A tryptophan on one of its helices is the landmark of this site on a YbjN domain-containing protein from Eubacteriales. Beside it, a short strand runs into a loop tipped with an isoleucine. Our binder is a nanobody, numbered sequentially along its chain.

Target: MSLFRLLYEILSQNGWEFDFDDKNGIIKLEISGINTDFYSFLLVDEEQESLLCNTHIKQRIPPSKRLEVCDFMCRVNYELVNGNLEMDMDNGEIRYRTYLDLADAHPSQDQILNVIWNGVVGFDTYYPGLMKLIYGDYTAEEAAAFCSEDI

Starting nanobody: QVQLVESGGGSVQAGGSLRLSCAASGNVSSINVIGWFRQGPGKEREGVASINRPYDVPYYTDSVKGRFTISQDNAKNTIYLQMNSLKPEDTAMYFCAGGTGRQRLRLELEDVNYWGRGTQVTVSS

The two are predicted to dock like this:
């Protein structure tokens, strides 16, 4: 059974709603968080036996704020255990990336679900600080500190 | 099929505390997000707090943040709502609610699959 087919089976058995793009090897998910909706993309590399999950929001970072968001992400990423925030400097797309290296092992159901949820929970945790940086008066340092106090 | 049974309601003076419990039975593993809604006299039912069971992620509406704490004991299939610094405007019927949607961190009214019968909380001035 291919890793893509295994993901399909696990997500279906757990009652998830998703789009399965077999042609491009992508599973697309929408997940409602505490602070916003997230759009997660599961990408499988069958040759490397790895699973990548990119979790996005709809907002793009405006050009005038991208350097400040880099500062914010640098502060946040240093403390993260699972995954990282990333931004395309040219178009402002921001994402939280998680991955799972399988190395000839079959992943458990929980490992697959965790790679998705770690991305969503991770991004959701820092989303309020990101919004105060972009649309409010917070500096990158204040925005990062705000998220560590947000419950 | 899931059943939700609330307890712990009652009457208290303003500034007082109450602890609500919600015991879940039946196909409890189907519940992903569980929490509390309330409905005051002549008002629409509104969300109060919820918790995502697998990740233990709480959510609170703004009017109760800092005063209410939601928690869970998954071994007993029970959630709790500790309500402190109660105000007369907290007076309402409180309903335990559960949602089966797997792609949620918080429980919205339109996502609720199971309701309890409610427990009355009355806060006198």
């Amino acid at each position: 059974m291919s890793l893509f087919r295994l993901l399909y089976e696990i997500l279906s058995q757990n009652g998830w709603e998703f789009d399965f793009d077999d042609k491009n090897g992508i599973i697309k998910l929408e997940i409602s968080g505490i602070n916003t909706d997230f759009y997660s993309f599961l990408l499988v590399d069958e040759e490397q036996e790895s699973l990548l999950c990119n979790t996005h929001i709809k907002q793009r970072i405006p050009p005038s704020k991208r350097l400040e968001v880099c500062d914010f992400m640098c502060r946040v990423n240093y403390e993260l255990v699972n995954g990282n925030l990333e931004m395309d400097m040219d178009n402002g797309e921001i994402r939280y990336r998680t991955y799972l290296d399988l190395a000839d092992a079959h992943p458990s159901q929980d490992q697959i679900l965790n790679v998705i949820w770690n991305g969503v929970v991770g991004f959701d945790t820092y989303y309020p600080g990101l919004m105060k940086l972009i649309y409010g008066d917070y500096t990158a340092e204040e925005a990062a500190a705000f998220c560590s106090e947000d419950i | 099929q899931v059943q939700l049974v609330e307890s712990g309601g009652g009457s208290v003076q303003a500034g007082g505390s109450l602890r609500l419990s919600c015991a879940a039975s039946g196909n409890v593993s189907s519940i992903n997000v569980i929490g509390w809604f309330r409905q005051g006299p002549g008002k629409e039912r509104e969300g109060v707090a919820s918790i995502n069971r697998p990740y233990d992620v709480p959510y609170y509406t703004d009017s109760v943040k800092g005063r209410f704490t939601i928690s869970q004991d998954n071994a007993k299939n029970t959630i709790y709502l500790q309500m402190n610094s109660l105000k007369p405007e907290d007076t309402a019927m409180y309903f335990c609610a559960g949602g089966t949607g797997r792609q949620r961190l918080r429980l919205e009214l339109e996502d609720v699959n199971y309701w309890g019968r409610g427990t009355q909380v009355t806060v006198s001035s």

Every structure here, and every verdict on binding, comes from computation rather than measurement. Initially, the nanobody's CDR2 meets the target's helix at N114 and W117 and its loop at I34, while CDR3 lies along the strand around S32. Each trial mutates the best design so far, the incumbent.

## Trial 1: Positions 55 and 106

Is predicted binding stronger or weaker with Y55->H and R106->L?

Result: Far weaker.

The nanobody's Y55 had hydrogen-bonded to the target's N114 and leaned on W117, while R106 bonded to the backbone of target I34. Leucine's side chain cannot make that bond, but the variant finds no reliable pose, and either mutation could be responsible.

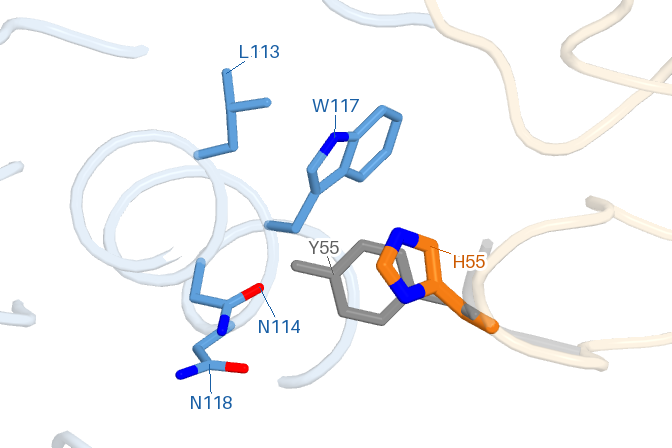
Y55->H overlaid on the earlier pose near N114 and W117, with the old side chain gray, the new orange and target residues blue. The close-ups each come from a single predicted structure, whose polar contacts are dashed; a bond that most other predictions lack is treated as absent in the text.

## Trial 2: Positions 102 and 106

Would R102->F with R106->M be expected to bind less well than the incumbent?

Result: Yes, much less well.

R102 had rested against the target's W16. Both CDR3 arginines give way to side chains with neither charge nor hydrogen-bond donors, and no convincing complex emerges to show which matters.

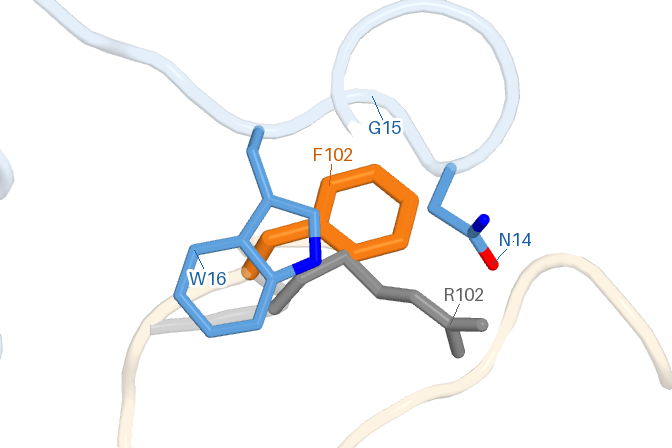
R102->F beside target N14, G15 and W16.

## Trial 3: Positions 59 and 104

Is Y59->Q with R104->F a predicted gain, a loss or neutral?

Result: A loss.

Y59 had covered the target's I34, while R104 only grazed S32 and W117. Glutamine may cover a greasy residue poorly, though the placement is uncertain and the mutations are confounded.

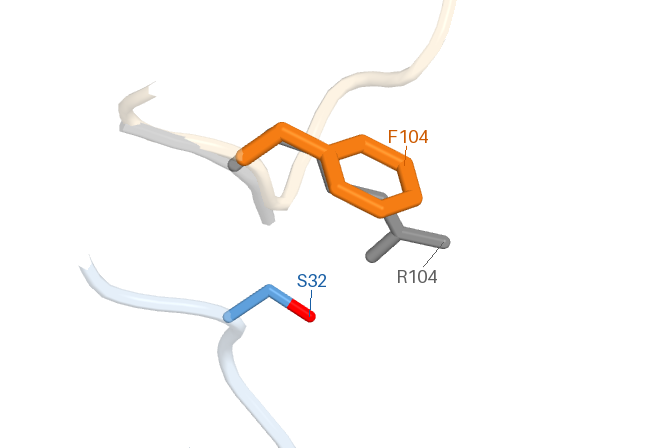
R104->F near target S32.

## Trial 4: Position 105

What happens to modelled binding with L105->F?

Result: It likely goes down.

L105 pairs its backbone with the target's S32 and nestles among G33, I34, W117 and V121. The variant has no dependable pose, perhaps because a rigid ring fits badly between loop and helix.

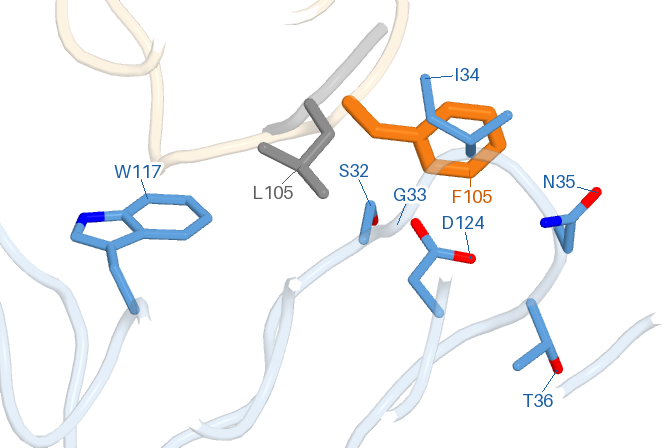
L105->F overlaid on the earlier pose, among target G33, I34 and W117.

## Trial 5: Positions 102 and 103

Do R102->L and Q103->V strengthen the predicted hold?

Result: No, it gets far weaker.

Besides R102's contact with target W16, this disturbs Q103, which hydrogen-bonds to the target backbone at E17, E30 and S32. Valine could keep only the main-chain bond to S32, a plausible but unisolated reason the docking becomes unreliable.

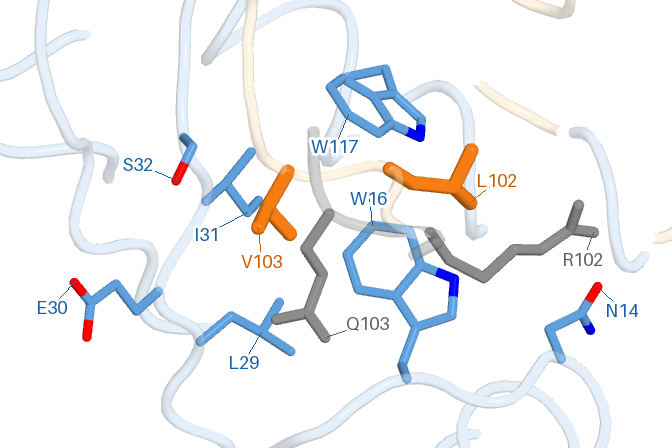
Q103->V and R102->L overlaid on the earlier pose, near target W16, E30 and S32.

## Trial 6: Positions 104 and 105

Stronger or weaker: what is predicted for R104->Q with L105->I?

Result: Much weaker.

No trustworthy pose remains. R104 made little contact, so suspicion leans toward position 105, where isoleucine's branch near the backbone might upset the pairing with target S32.

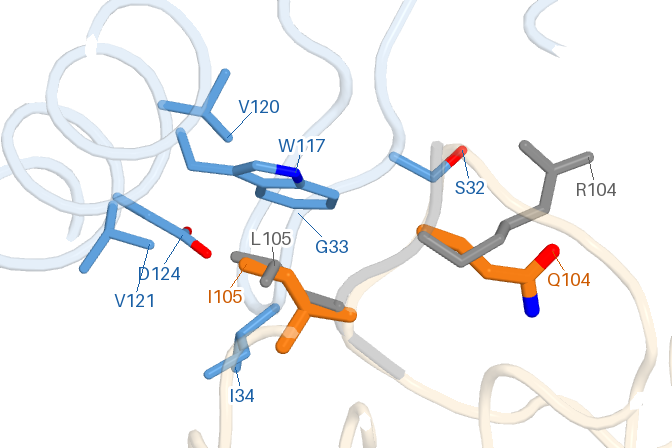
L105->I and R104->Q by target S32, I34 and V121.

## Trial 7: Position 103

Should we expect Q103->Y to bind less well than the incumbent?

Result: Yes, far less well.

This mutation alone unsettles the modelled complex. Glutamine's slim amide reaches the target backbone beside W16 and I31, and a bulky ring probably cannot reproduce that geometry.

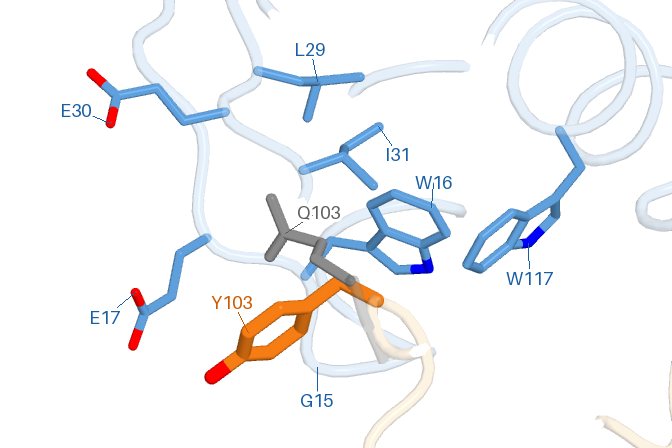
Q103->Y near target W16, E17, E30 and I31.

## Trial 8: Position 57

Does V57->F count as a gain, a loss or neutral for computed binding?

Result: A gain, making it the incumbent.

Valine touched only the target's I34. Phenylalanine also reaches V121, apparently bridging two hydrophobic spots. Nearby, the nanobody's N52 meets W117, and Y55 gains V121 while switching its hydrogen bond from N114 to N118. Q103 lets go of target E17.

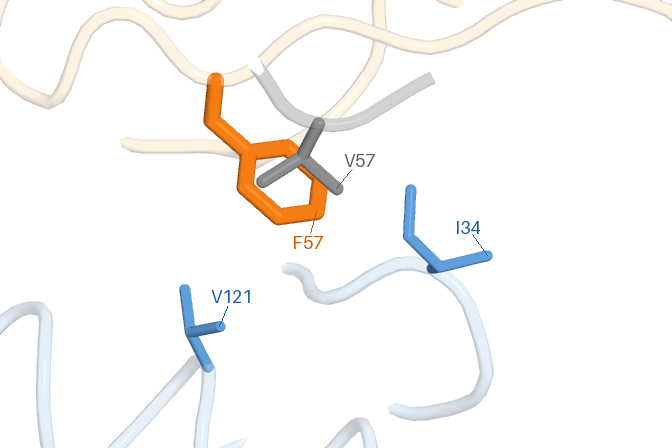
V57->F with target I34 and V121.

## Trial 9: Positions 55 and 105

Where does predicted binding go with Y55->I and L105->T?

Result: Sharply down.

The variant cannot be placed with confidence. Isoleucine lacks the hydroxyl Y55 offered target N118, and threonine brings a small polar group to L105's largely hydrophobic niche. Either could contribute.

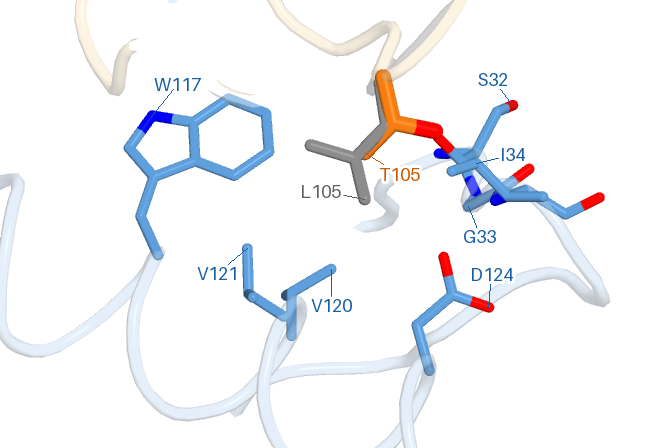
L105->T among target I34, W117 and V121.

## Trial 10: Position 52

Does N52->H tighten the modelled grip?

Result: No, it loosens.

Histidine touches target W117 just as asparagine did. Elsewhere, R102 exchanges a salt bridge to E30 and a hydrogen bond to S32 for a bond to N14's backbone, and Y55 regains N114. These contacts do not clearly explain the drop.

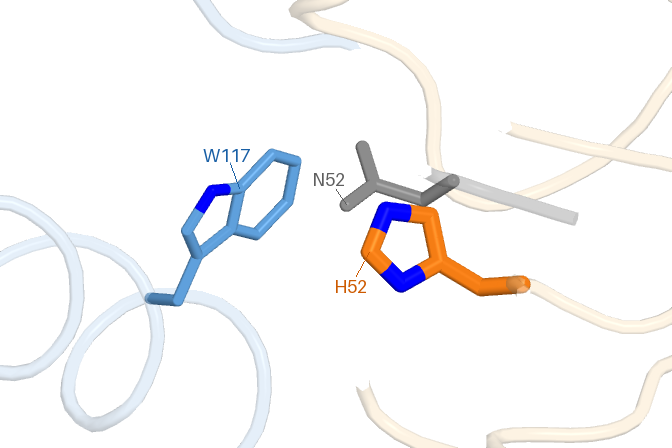
N52->H against target W117.

## Trial 11: Positions 52 and 54

With N52->F and P54->A, is binding predicted to be stronger or weaker?

Result: Stronger, and both enter the incumbent.

F52 extends from the target's W117 to V121, while A54 has no steady contact where proline had brushed W117. The pose shifts, and F57 picks up target D124. R102 and Y55 change partners much as in trial 10, so that exchange hardly explains either outcome. Broader hydrophobic coverage may help, though the two mutations are never separated.

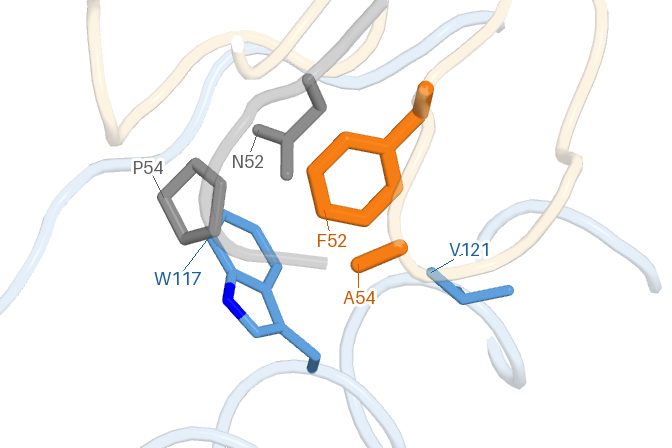
N52->F and P54->A near target W117 and V121.

## Trial 12: Position 52 again

Would F52->W bind less well than the incumbent in the model?

Result: No, about as well. F52 stays.

Tryptophan keeps the target's W117 but misses V121, and R102 leaves N14. The larger ring seems to buy nothing, and this particular V121 contact looks dispensable.

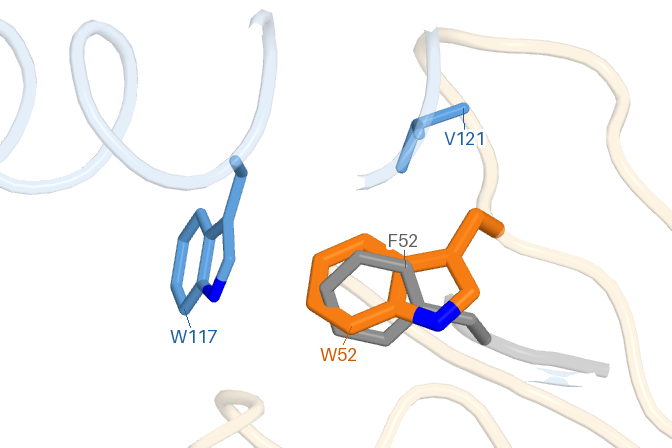
F52->W near target W117 and V121.

## Trial 13: Positions 55 and 57

Gain, loss or neutral: what is the forecast for Y55->V with F57->I?

Result: Neutral, so the incumbent stands.

V55 still touches the target's W117 and V121, and I57 still spans I34 and V121. Y55's hydrogen bonds to N114 and N118 vanish at little net cost, suggesting that hydrophobic coverage matters more here. In hindsight, L105->T looks the likelier culprit in trial 9.

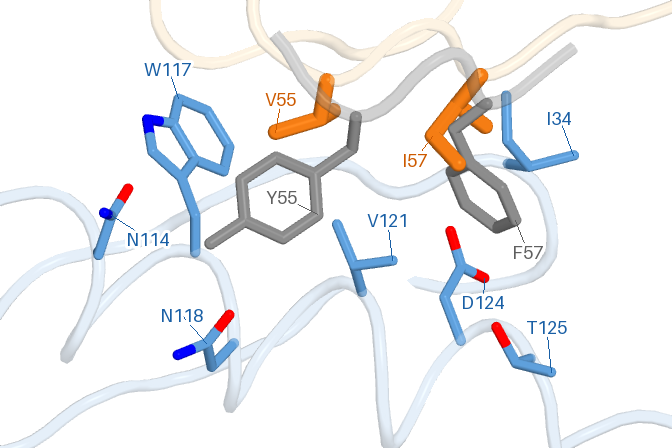
Y55->V and F57->I facing target I34, W117 and V121.

## Trial 14: Positions 103 and 104

What do Q103->L and R104->L do to expected binding?

Result: It falls steeply.

No credible pose survives. R104 only skimmed target S32, whereas Q103 was again bonding to the backbones of E17 and E30. Losing its amide is the likelier cause, consistent with trial 7.

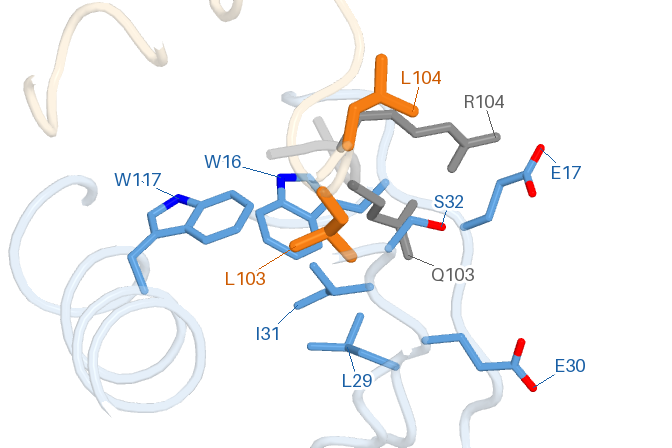
Q103->L and R104->L overlaid on the earlier pose, near target E17, E30 and S32.

## Trial 15: Positions 102 and 106 again

Do R102->Y and R106->K strengthen the computed hold?

Result: Yes, and the pair joins the incumbent.

R102 lay along the target's N14, G15 and W16. Y102 keeps N14 and W16, reaches L113 and W117, and hydrogen-bonds to Q109 and, through its own backbone, to W117. K106 touches I34 as arginine did. A54 gains contact with W117 while L105 loses it.

The new contacts point to tyrosine, though it is not tested alone. Trial 2 also put a ring here, but in an earlier design and without the hydroxyl or a positive charge at 106.

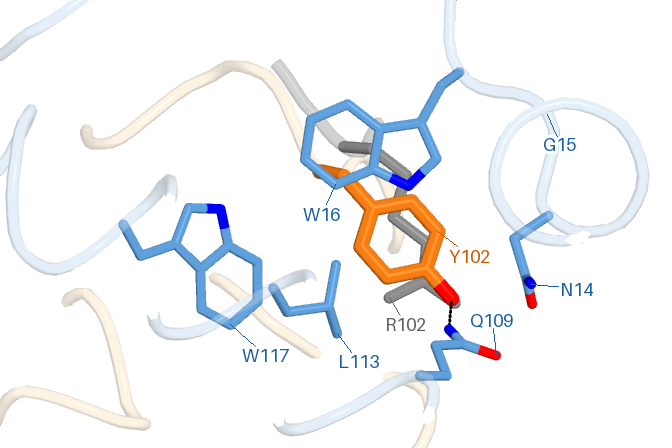
R102->Y among target W16, Q109, L113 and W117.

## Trial 16: Position 102

Does Y102->I make predicted binding stronger or weaker?

Result: Weaker, so Y102 is kept.

Isoleucine only brushes the target's W16 and W117, losing L113 and the hydrogen bonds. L105 recovers W117 as A54 gives it up. Greasiness alone seems insufficient without tyrosine's reach and hydroxyl.

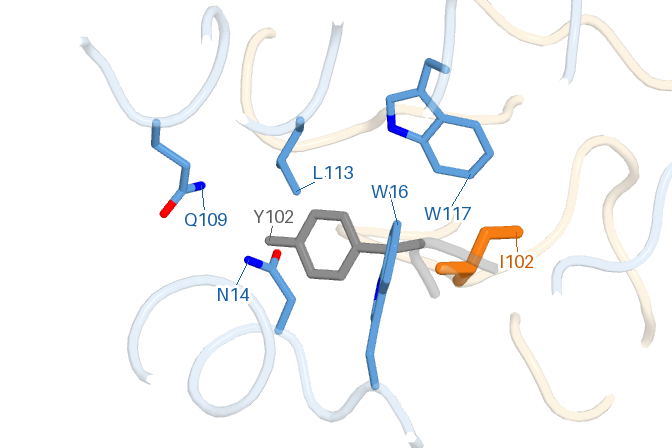
Y102->I near target W16, Q109 and W117.

## What this target wants

The best design comes from trial 15 and carries N52->F, P54->A, V57->F, R102->Y and R106->K. It is predicted to bind far better than the start, with a confidently modelled interface.

Final nanobody: QVQLVESGGGSVQAGGSLRLSCAASGNVSSINVIGWFRQGPGKEREGVASIFRAYDFPYYTDSVKGRFTISQDNAKNTIYLQMNSLKPEDTAMYFCAGGTGYQRLKLELEDVNYWGRGTQVTVSS

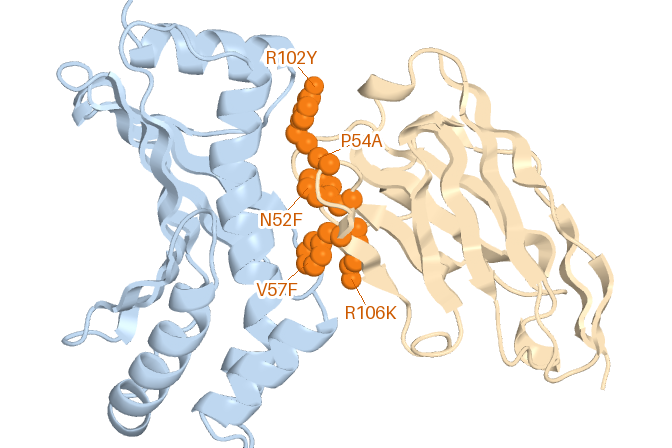
The final complex, with the target pale blue, the nanobody pale orange and side chains that differ from the start as orange spheres.

In CDR2, the predictions favor hydrophobic coverage of the target's W117, V121 and I34. The nanobody's F52, Y55, F57 and Y59 supply it, though tryptophan at 52, or valine at 55 with isoleucine at 57, does about as well.

In CDR3, they favor a precise fit: glutamine at 103 to bond with the target backbone, leucine at 105 between loop and helix, and tyrosine at 102 to reach from W16 to Q109. A positive residue at 106 is the cautious choice, since neutral ones were tried only in losing pairs.

The predictions argue against histidine at 52, isoleucine at 102 and, above all, replacing Q103 or L105, since every variant that did so lost its reliable pose.